The surface this binder covers is mostly helical: a stretch of leucine, isoleucine and aromatic side chains, bordered by histidines and by a short loop carrying a glutamate. It belongs to a bacterial PadR family transcriptional regulator, and the binder is a 116-residue nanobody (VHH). All the structures and binding effects described here are computed, and none is measured.

Target sequence: MDNKVLRKLFLGFIQIHILHHAKEEEIYGTWMLEELREHGYEISAGTLYPILHSMEKDKLLDKKEVNVDGKIRKYYSITNKGESVLNEARAKAYELFKEIN

Starting nanobody: QLQLVESGGGLVQAGGSLRLSCTASGSTSFMGWFRQGPGKEREFVAVIESELELTYYVDSVKGRFTISRDNAKNTLYLQMNSLKSEDTAVYYCAAVRMSLNSYVYWGKGTRVTVSS

Computed backbone of the complex, before any changes:
């Protein structure tokens, strides 16, 4: 039970970070991976990229594909639904973290 | 792995101020302070997240203590103002690198004694 709860909290904070950055600017996968790691989140591409895809499917993010030097790059930006989720998640983040500590 | 080194503890008169520091050997997603008073269990004081500007304080220190961090230096601070004798404790730095299998790292503690 504790492993599953801690995993859900980890995934939750990853999504809050994604929404936070996607609100301020368009983001892409490798940039977001490096940003999370610099801020102390131990995450792999194999974990992050499915989360981005899932969040786009859930309409928290909009995706657009852009040709960058002959390669297709997937950019993500926040939606109105994503902003709603971000605001609610920020309000509750500390209560969830404190209950685990 | 991750090492935490606290400093800044000492003896201070009631009403005084003290600033604690904690330097981590690497980046962290969360850092915080806990304290353990004489004959008591360790209790939460404050926590700060690395980027989202999320902070939380135990009610007894709100308005008197300020937690902050300098990510470039991997350093956590606790500014303690208007100190009371009940704040006397060993203060422990704690840090988390959030992952699928998170682990909480602890410092060795720094002693704060508030005299009346």
């Amino acid at each position: 039970m504790d492993n599953k709860v801690l995993r859900k909290l980890f995934l939750g904070f990853i999504q809050i970070h994604i929404l936070h950055h996607a609100k301020e600017e368009e983001i892409y996968g490798t940039w977001m991976l490096e940003e999370l790691r610099e801020h102390g989140y131990e995450i792999s591409a194999g974990t992050l990229y499915p989360i981005l895809h899932s969040m786009e499917k859930d309409k928290l993010l909009d995706k657009k594909e852009v040709n960058v030097d002959g390669k297709i790059r997937k950019y993500y930006s926040i939606t109105n639904k994503g902003e709603s989720v971000l605001n609610e998640a920020r309000a509750k983040a500390y209560e969830l973290f404190k209950e685990i500590n | 792995q991750l090492q935490l080194v606290e400093s800044g503890g000492g003896l201070v008169q009631a009403g005084g101020s003290l600033r604690l520091s904690c330097t981590a050997s690497g980046s962290t997603s969360f850092m915080g302070w806990f304290r353990q008073g004489p004959g008591k269990e360790r209790e939460f004081v404050a926590v700060i997240e690395s980027e989202l500007e999320l902070t939380y304080y135990v009610d007894s220190v709100k308005g008197r203590f300020t937690i902050s961090r300098d990510n470039a230096k991997n350093t956590l601070y606790l500014q303690m103002n208007s100190l009371k004798s009940e704040d006397t404790a060993v203060y422990y730095c704690a840090a988390v690198r959030m992952s699928l299998n998170s682990y909480v790292y602890w410092g060795k503690g720094t002693r704060v004694t508030v005299s009346s």

Numbering runs sequentially along each chain and follows no antibody scheme. Mutations are always in the binder, and each mutant is compared with the parent sequence, meaning the best design up to that point.

## Mutant 1: R97->H and S99->A

Binder R97 forms a salt bridge with target E42, and binder S99 rests against the same glutamate. Modelled in complex with the target, the double mutant is seemingly a far weaker binder. It has no reliable pose to inspect. Losing the charge pair may matter, since histidine is shorter and mostly neutral, but the two mutations cannot be separated.

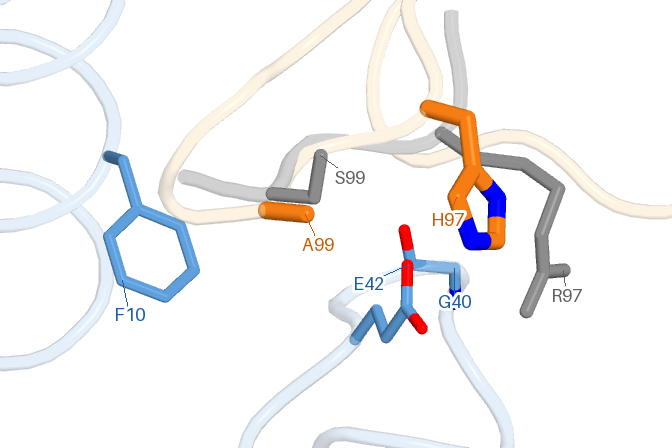
R97->H and S99->A beside target F10, G40 and E42, with old side chains in gray, new ones in orange and target residues in blue. These views use one predicted model apiece and draw its polar contacts as dashes; some don't hold up in repeat predictions, and the text doesn't count them.

## Mutant 2: M98->G

Binder M98 lies against target L9, F10 and Y41, while its backbone hydrogen-bonds to those of target G40 and E42. Once M98->G is in the sequence, predicted affinity is far lower. The binder cannot be placed with confidence, plausibly because glycine offers that hydrophobic patch no side chain and loosens the binder's loop.

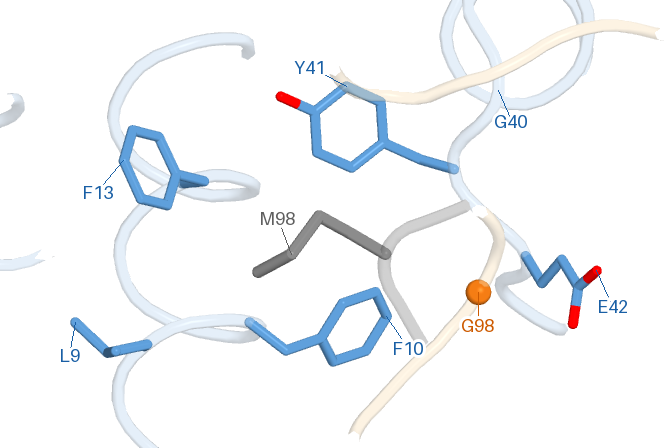
M98->G laid onto the parent's pose, near target L9, F10, F13 and Y41.

## Mutant 3: T28->H and S99->H

Binder T28 only grazes target H39 and G40, and binder S99 contacts target E42. Assessed computationally, the mutant underperforms the parent sequence. Both histidines keep the old contacts, while elsewhere a few appear and binder L52 leaves target I16. These changes give no clear explanation.

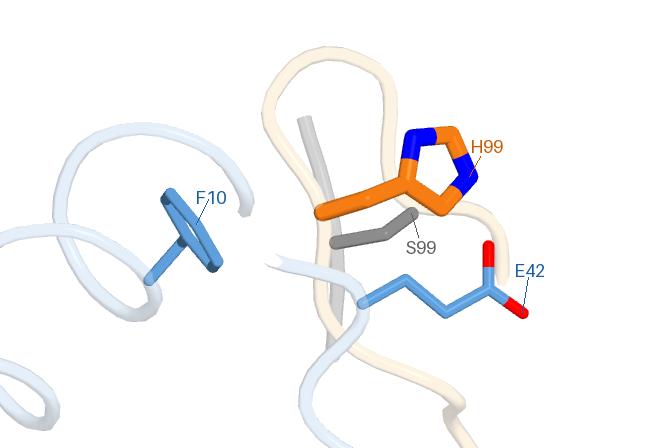
S99->H with target F10 and E42.

## Mutant 4: T28->Y and L54->V

Binder T28 sits at the rim by target H39 and G40, whereas binder L54 leans on target F13 and Y94. Under these mutations, interaction with the target is predicted to be disfavoured. Binder Y28 stays peripheral, and V54 keeps target Y94 but loses F13. Valine's shorter reach may contribute, though the tyrosine could share the blame.

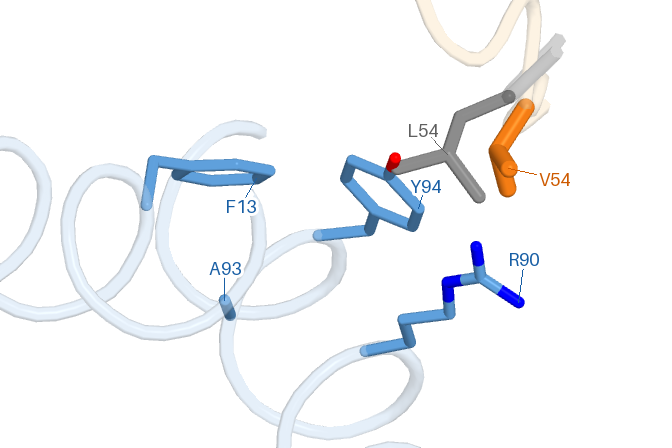
L54->V with target F13, R90, A93 and Y94.

## Mutant 5: L52->T

Binder L52 nestles against target I16, H17 and H20. The prediction for L52->T on this target is a probable large impairment. No dependable pose emerges, so it is only an inference that the smaller, more polar threonine fits this spot poorly in this parent.

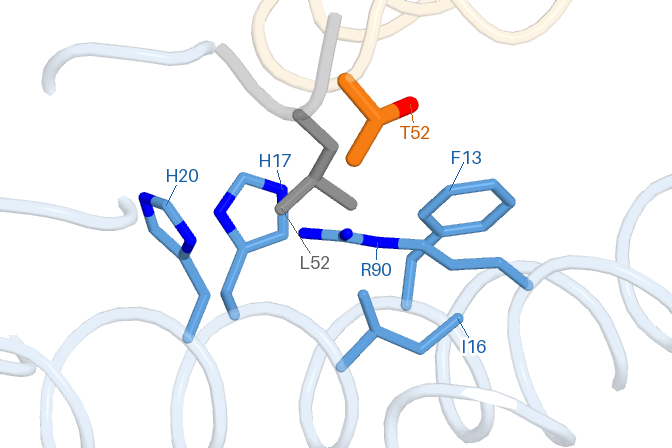
L52->T with target I16, H17 and H20.

## Mutant 6: S27->G and Y56->R

Binder S27 brushes target R37, E38 and G40, and binder Y56 lies against target Y94 and K98. In the modelled complex, this mutant appears to be a weaker binder. Binder G27 remains marginal, while R56 contacts target F97 and K98 and gives up Y94. Trading an aromatic contact for a positive charge beside a lysine may be the cost, although the glycine's effect is not isolated.

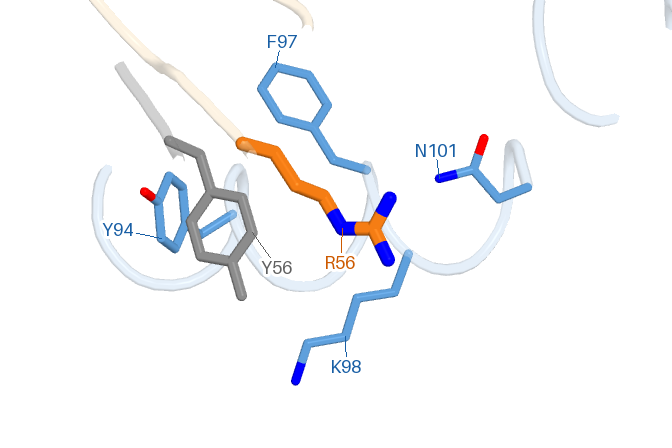
Y56->R with target Y94, F97, K98 and N101.

## Mutant 7: F30->P and L54->W

Binder F30 touches target F13 and F97, and binder L54 touches target F13 and Y94. With both mutations in place, affinity is expected to be higher, and this mutant becomes the parent sequence.

Proline keeps both of the phenylalanine's partners, and tryptophan reaches target I16, L86, A89 and R90. Binder F34 gains target F97, I100 and N101, while binder S29 lets go of target G40 and Y41. The large indole plausibly covers more nonpolar surface, but the credit belongs to the pair.

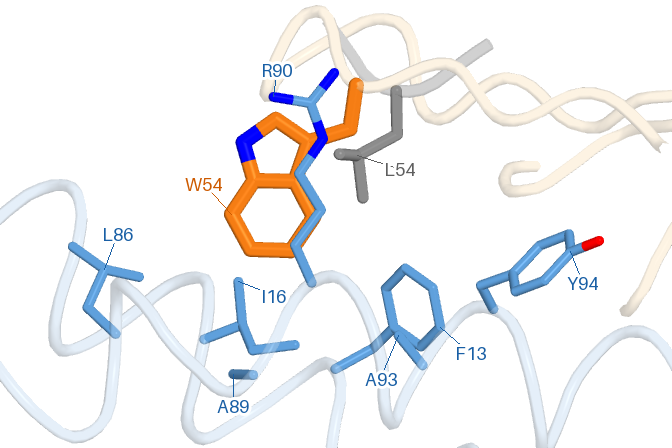
L54->W with target F13, I16, L86, A89, R90 and Y94.

## Mutant 8: A94->Y and S102->H

Binder A94 scarcely reaches target I100, and binder S102 rests on target L6. In the computed comparison, the mutant falls far short of the parent sequence. Yet the tyrosine now presses on target I100, and the histidine hydrogen-bonds to the backbone of target N3 and R7. Meanwhile binder P30 loses target F13, and binder F34 loses target F97 and N101. The added bulk may win local contacts by disturbing the wider fit.

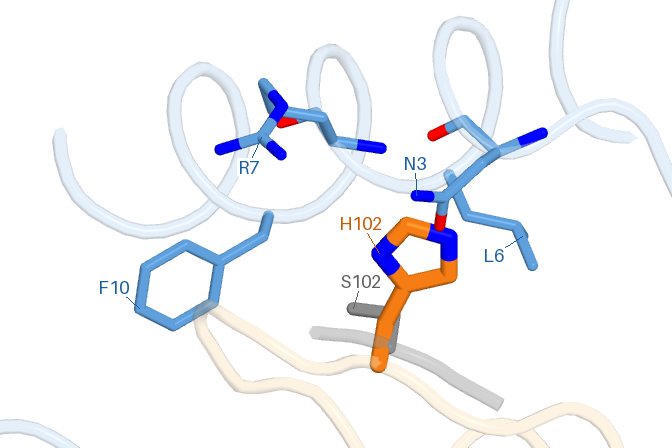
S102->H with target N3, L6, R7 and F10.

## Mutant 9: E51->S and R97->Y

Binder E51 touches target H17 and hydrogen-bonds to H39, but lies near the like charge of target E35. Binder R97 has its salt bridge to target E42. Under this pair of mutations, the modelled interaction is favoured, and both are carried into the parent sequence.

Serine hydrogen-bonds to target H17 and touches H39, while tyrosine lies against target E42 and hydrogen-bonds to it. Relief of charge repulsion is a plausible contributor, and the salt bridge appears replaceable in this combination.

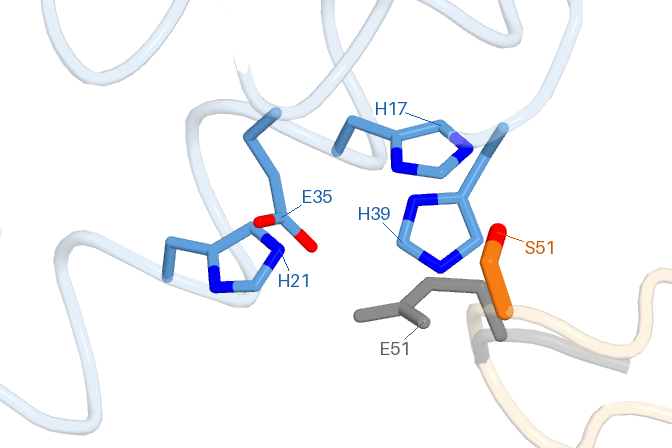
E51->S with target H17, H21, E35 and H39.

## Mutant 10: S51->E and W54->L

Binder S51 engages target H17 and H39, and binder W54 spans target I16, L86, A89 and R90. For these two reversions, the forecast is a probable severe impairment. The pose shifts: leucine meets target F13, I16 and R90, glutamate hydrogen-bonds to target H39, and binder P30 and F34 both lose target F97. The restored charge, the missing indole or both may unseat the binder.

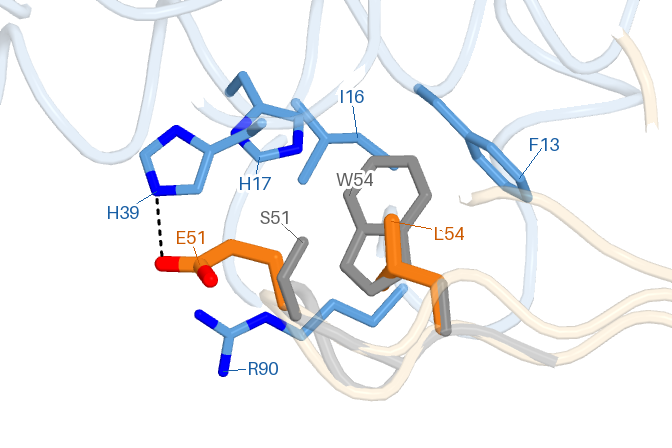
W54->L and S51->E, with the parent laid onto the new pose, near target F13, I16, H17, H39 and R90.

## Mutant 11: Y97->R and M98->L

Binder Y97 hydrogen-bonds to target E42, and binder M98 sits among target L9, F10, F13 and Y41. Modelled against the target, the mutant seems to bind more weakly. Leucine retains the methionine's partners, while arginine touches target E42 with neither a hydrogen bond nor a salt bridge. That lost bond could be responsible, as could the branched leucine's different shape.

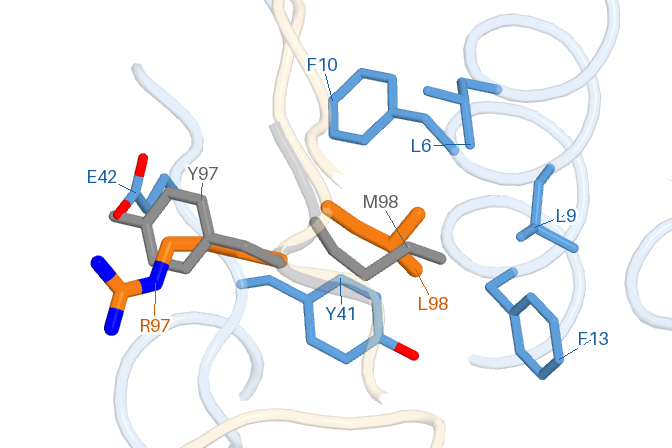
M98->L and Y97->R with target L9, F10, F13, Y41 and E42.

## Mutant 12: M98->G

In the current parent, binder M98 contacts target L9, F10, F13 and Y41 and shares a backbone hydrogen bond with target E42. Once glycine takes its place, computed affinity is much lower. The backbone bond survives, but the hydrophobic contacts at this position vanish. As this is a single mutation, it argues strongly that the side chain itself matters.

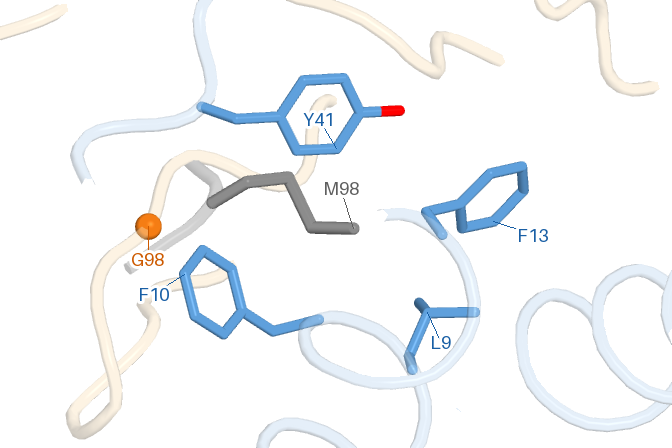
M98->G with target L9, F10, F13 and Y41.

## Mutant 13: L52->N

Binder L52 still lies against target I16, H17 and H20. Assessed in the model, L52->N performs much like the parent sequence, which is retained. Asparagine makes no lasting target contact. Binder S51 loses target H17 and H39, while binder S50 picks up a hydrogen bond to target H39. This rearrangement may compensate, but the contacts do not explain why threonine fared so differently in an earlier parent.

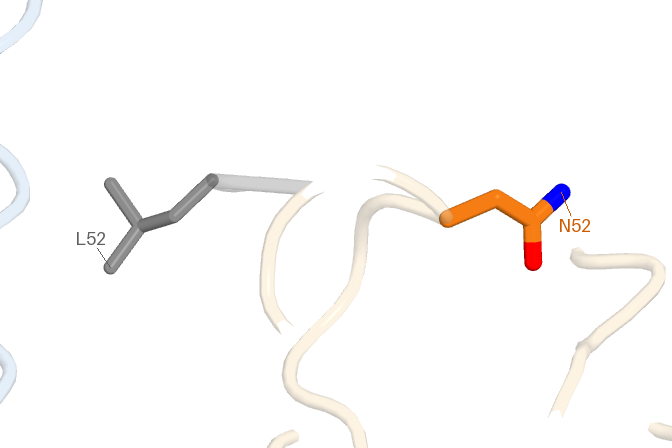
L52->N, with the parent laid onto the new pose and no target residue close enough to draw.

## Mutant 14: W54->L and M98->L

Binder W54 covers target I16, L86, A89 and R90, and binder M98 fills the patch around target F10. With leucine at both positions, binding is predicted to be strongly disfavoured. Binder L98 keeps the old contacts, but L54 holds only target R90, and binder F34 and R42 lose contacts with target N101. The visible losses suggest position 54, without clearing position 98.

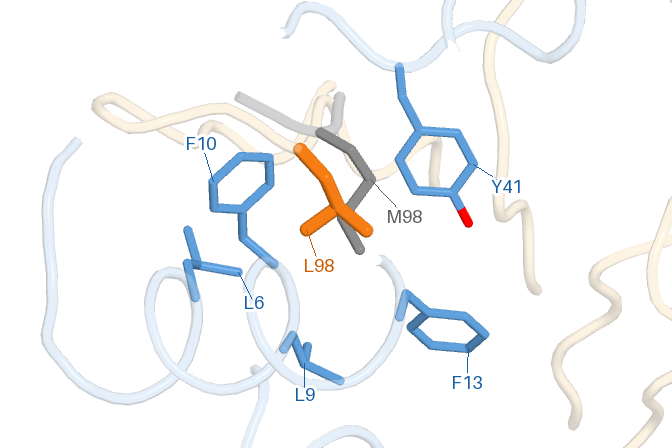
M98->L with target L6, L9, F10, F13 and Y41.

## Mutant 15: Y103->K

Binder Y103 touches M1, at the very start of the target chain. Y103->K is computed to be a probable wash and is not kept. The lysine only skims target L6. Chain ends are often mobile, so the lost contact may have been worth little.

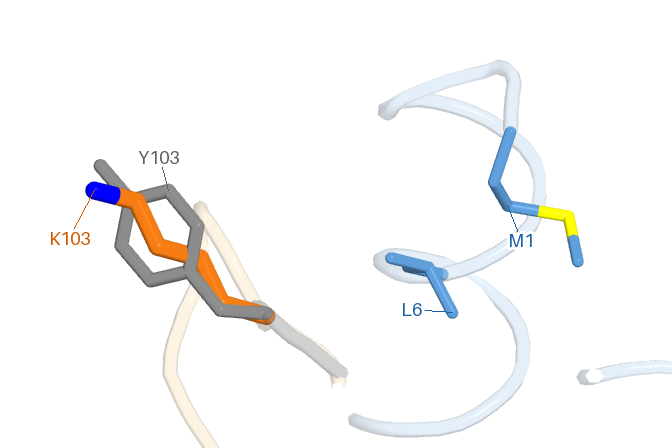
Y103->K with target M1 and L6.

## Mutant 16: M31->V and S99->Y

Binder M31 makes glancing contact with target F97, and binder S99 adjoins target E42. The modelled mutant looks like a much weaker binder, with no trustworthy pose. Tyrosine may crowd the target's loop, or valine may disturb the nanobody's own packing, but neither idea can be checked here.

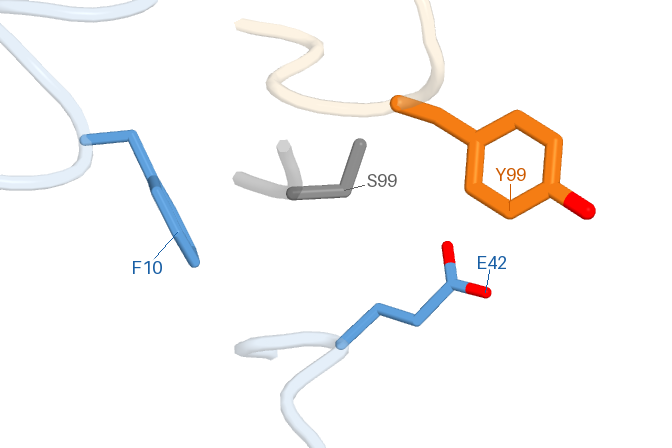
S99->Y laid onto the parent's pose, beside target F10 and E42.

## Mutant 17: S51->N and M98->V

Binder S51 hydrogen-bonds to target H17, and binder M98 reaches target L9, F10, F13 and Y41. Once both are replaced, expected affinity drops steeply. The binder's placement is uncertain. Valine may be too short for the methionine's patch, in keeping with the glycine results, though asparagine could also contribute.

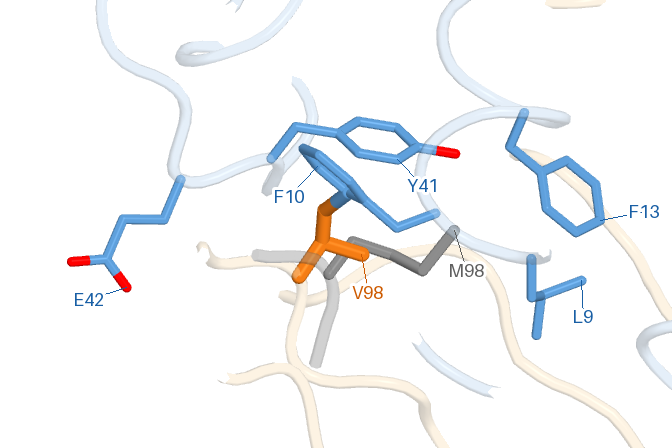
M98->V with target L9, F10, F13, Y41 and E42.

## Mutant 18: P30->F and W54->L

Binder P30 rests on target F13 and F97, and binder W54 on target I16, L86, A89 and R90. Assessed with both starting residues restored, the binder is predicted to trail the parent sequence by a wide margin. Phenylalanine keeps the proline's partners, leucine reaches only target F13 and R90, and binder F44 loses target Y94 and K98. Every W54->L mutant so far fares much worse, which suggests a need for the larger ring, although each carries a second mutation.

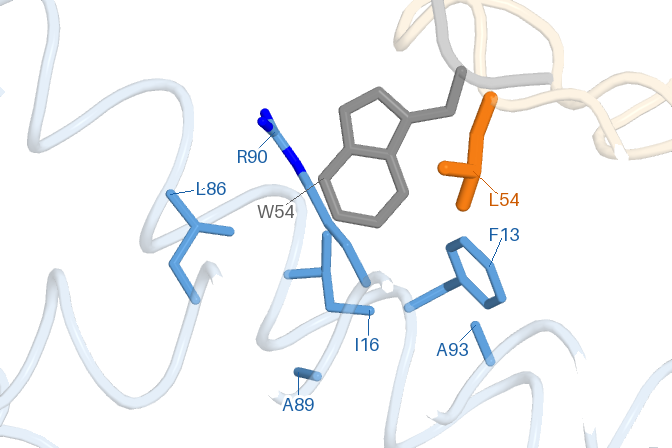
W54->L with target F13, I16, L86, A89, R90 and A93.

## Mutant 19: L52->I

Binder L52 contacts target I16, H17 and H20, and isoleucine moves its branch point one carbon nearer the backbone. The prediction for L52->I is a probable large improvement, and it joins the parent sequence.

Isoleucine keeps those partners, adds target F13 and hydrogen-bonds through its backbone to target R90. Binder E53 gains target H20, and binder E53 and W54 both form hydrogen bonds with target R90, although binder S51 loses its bond to target H17. The new shape may seat the whole loop better. Branching alone seems insufficient, since threonine branches at the same carbon, so nonpolar bulk probably counts too.

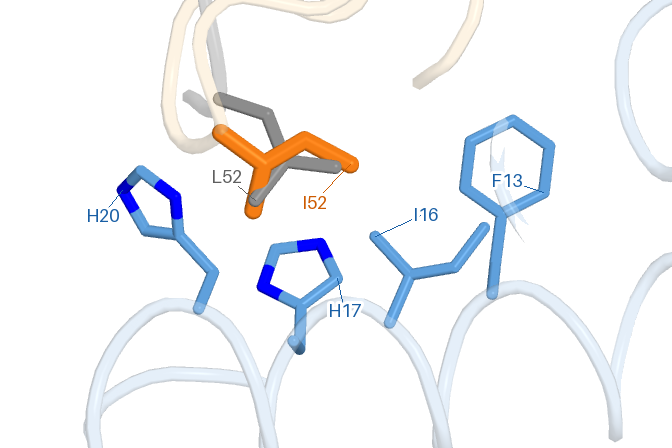
L52->I with target F13, I16, H17 and H20.

## What the target wants from a binder

The best design overall is mutant 19, which carries F30->P, E51->S, L52->I, L54->W and R97->Y. It is predicted to bind far better than the starting nanobody, and its interface is modelled with confidence.

Final sequence: QLQLVESGGGLVQAGGSLRLSCTASGSTSPMGWFRQGPGKEREFVAVIESSIEWTYYVDSVKGRFTISRDNAKNTLYLQMNSLKSEDTAVYYCAAVYMSLNSYVYWGKGTRVTVSS

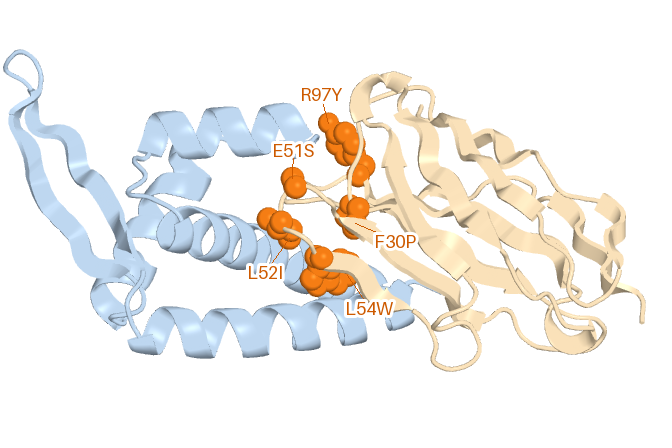
The whole final complex, with the target in pale blue, the binder in pale orange and side chains that differ from the start as orange spheres.

The predictions favour hydrophobic anchors around target F13. Binder position 98 does best with methionine, whose long, flexible chain also meets target L9, F10 and Y41. Position 52 prefers isoleucine against target I16, H17 and H20, although its tolerance of asparagine shows that hydrophobicity is not the whole story. Position 54 favours tryptophan, which ends up against target F13, R90, A93 and Y94, in company with proline at binder position 30. Binder F34 and F44, never mutated, extend the aromatic cover over target F97.

At the polar border, the predictions favour a small, neutral serine at binder position 51 together with a tyrosine at 97 that hydrogen-bonds to target E42. The unchanged binder E49 supplies hydrogen bonds to target H17 and Y41.

They argue against removing the side chain at binder position 98 and, in the starting sequence at least, against threonine at 52. With less certainty, because the mutations come in pairs, they also discourage shrinking binder position 54, placing like charges beside target E35 or K98, and adding bulk at binder positions 28, 94, 99 or 102.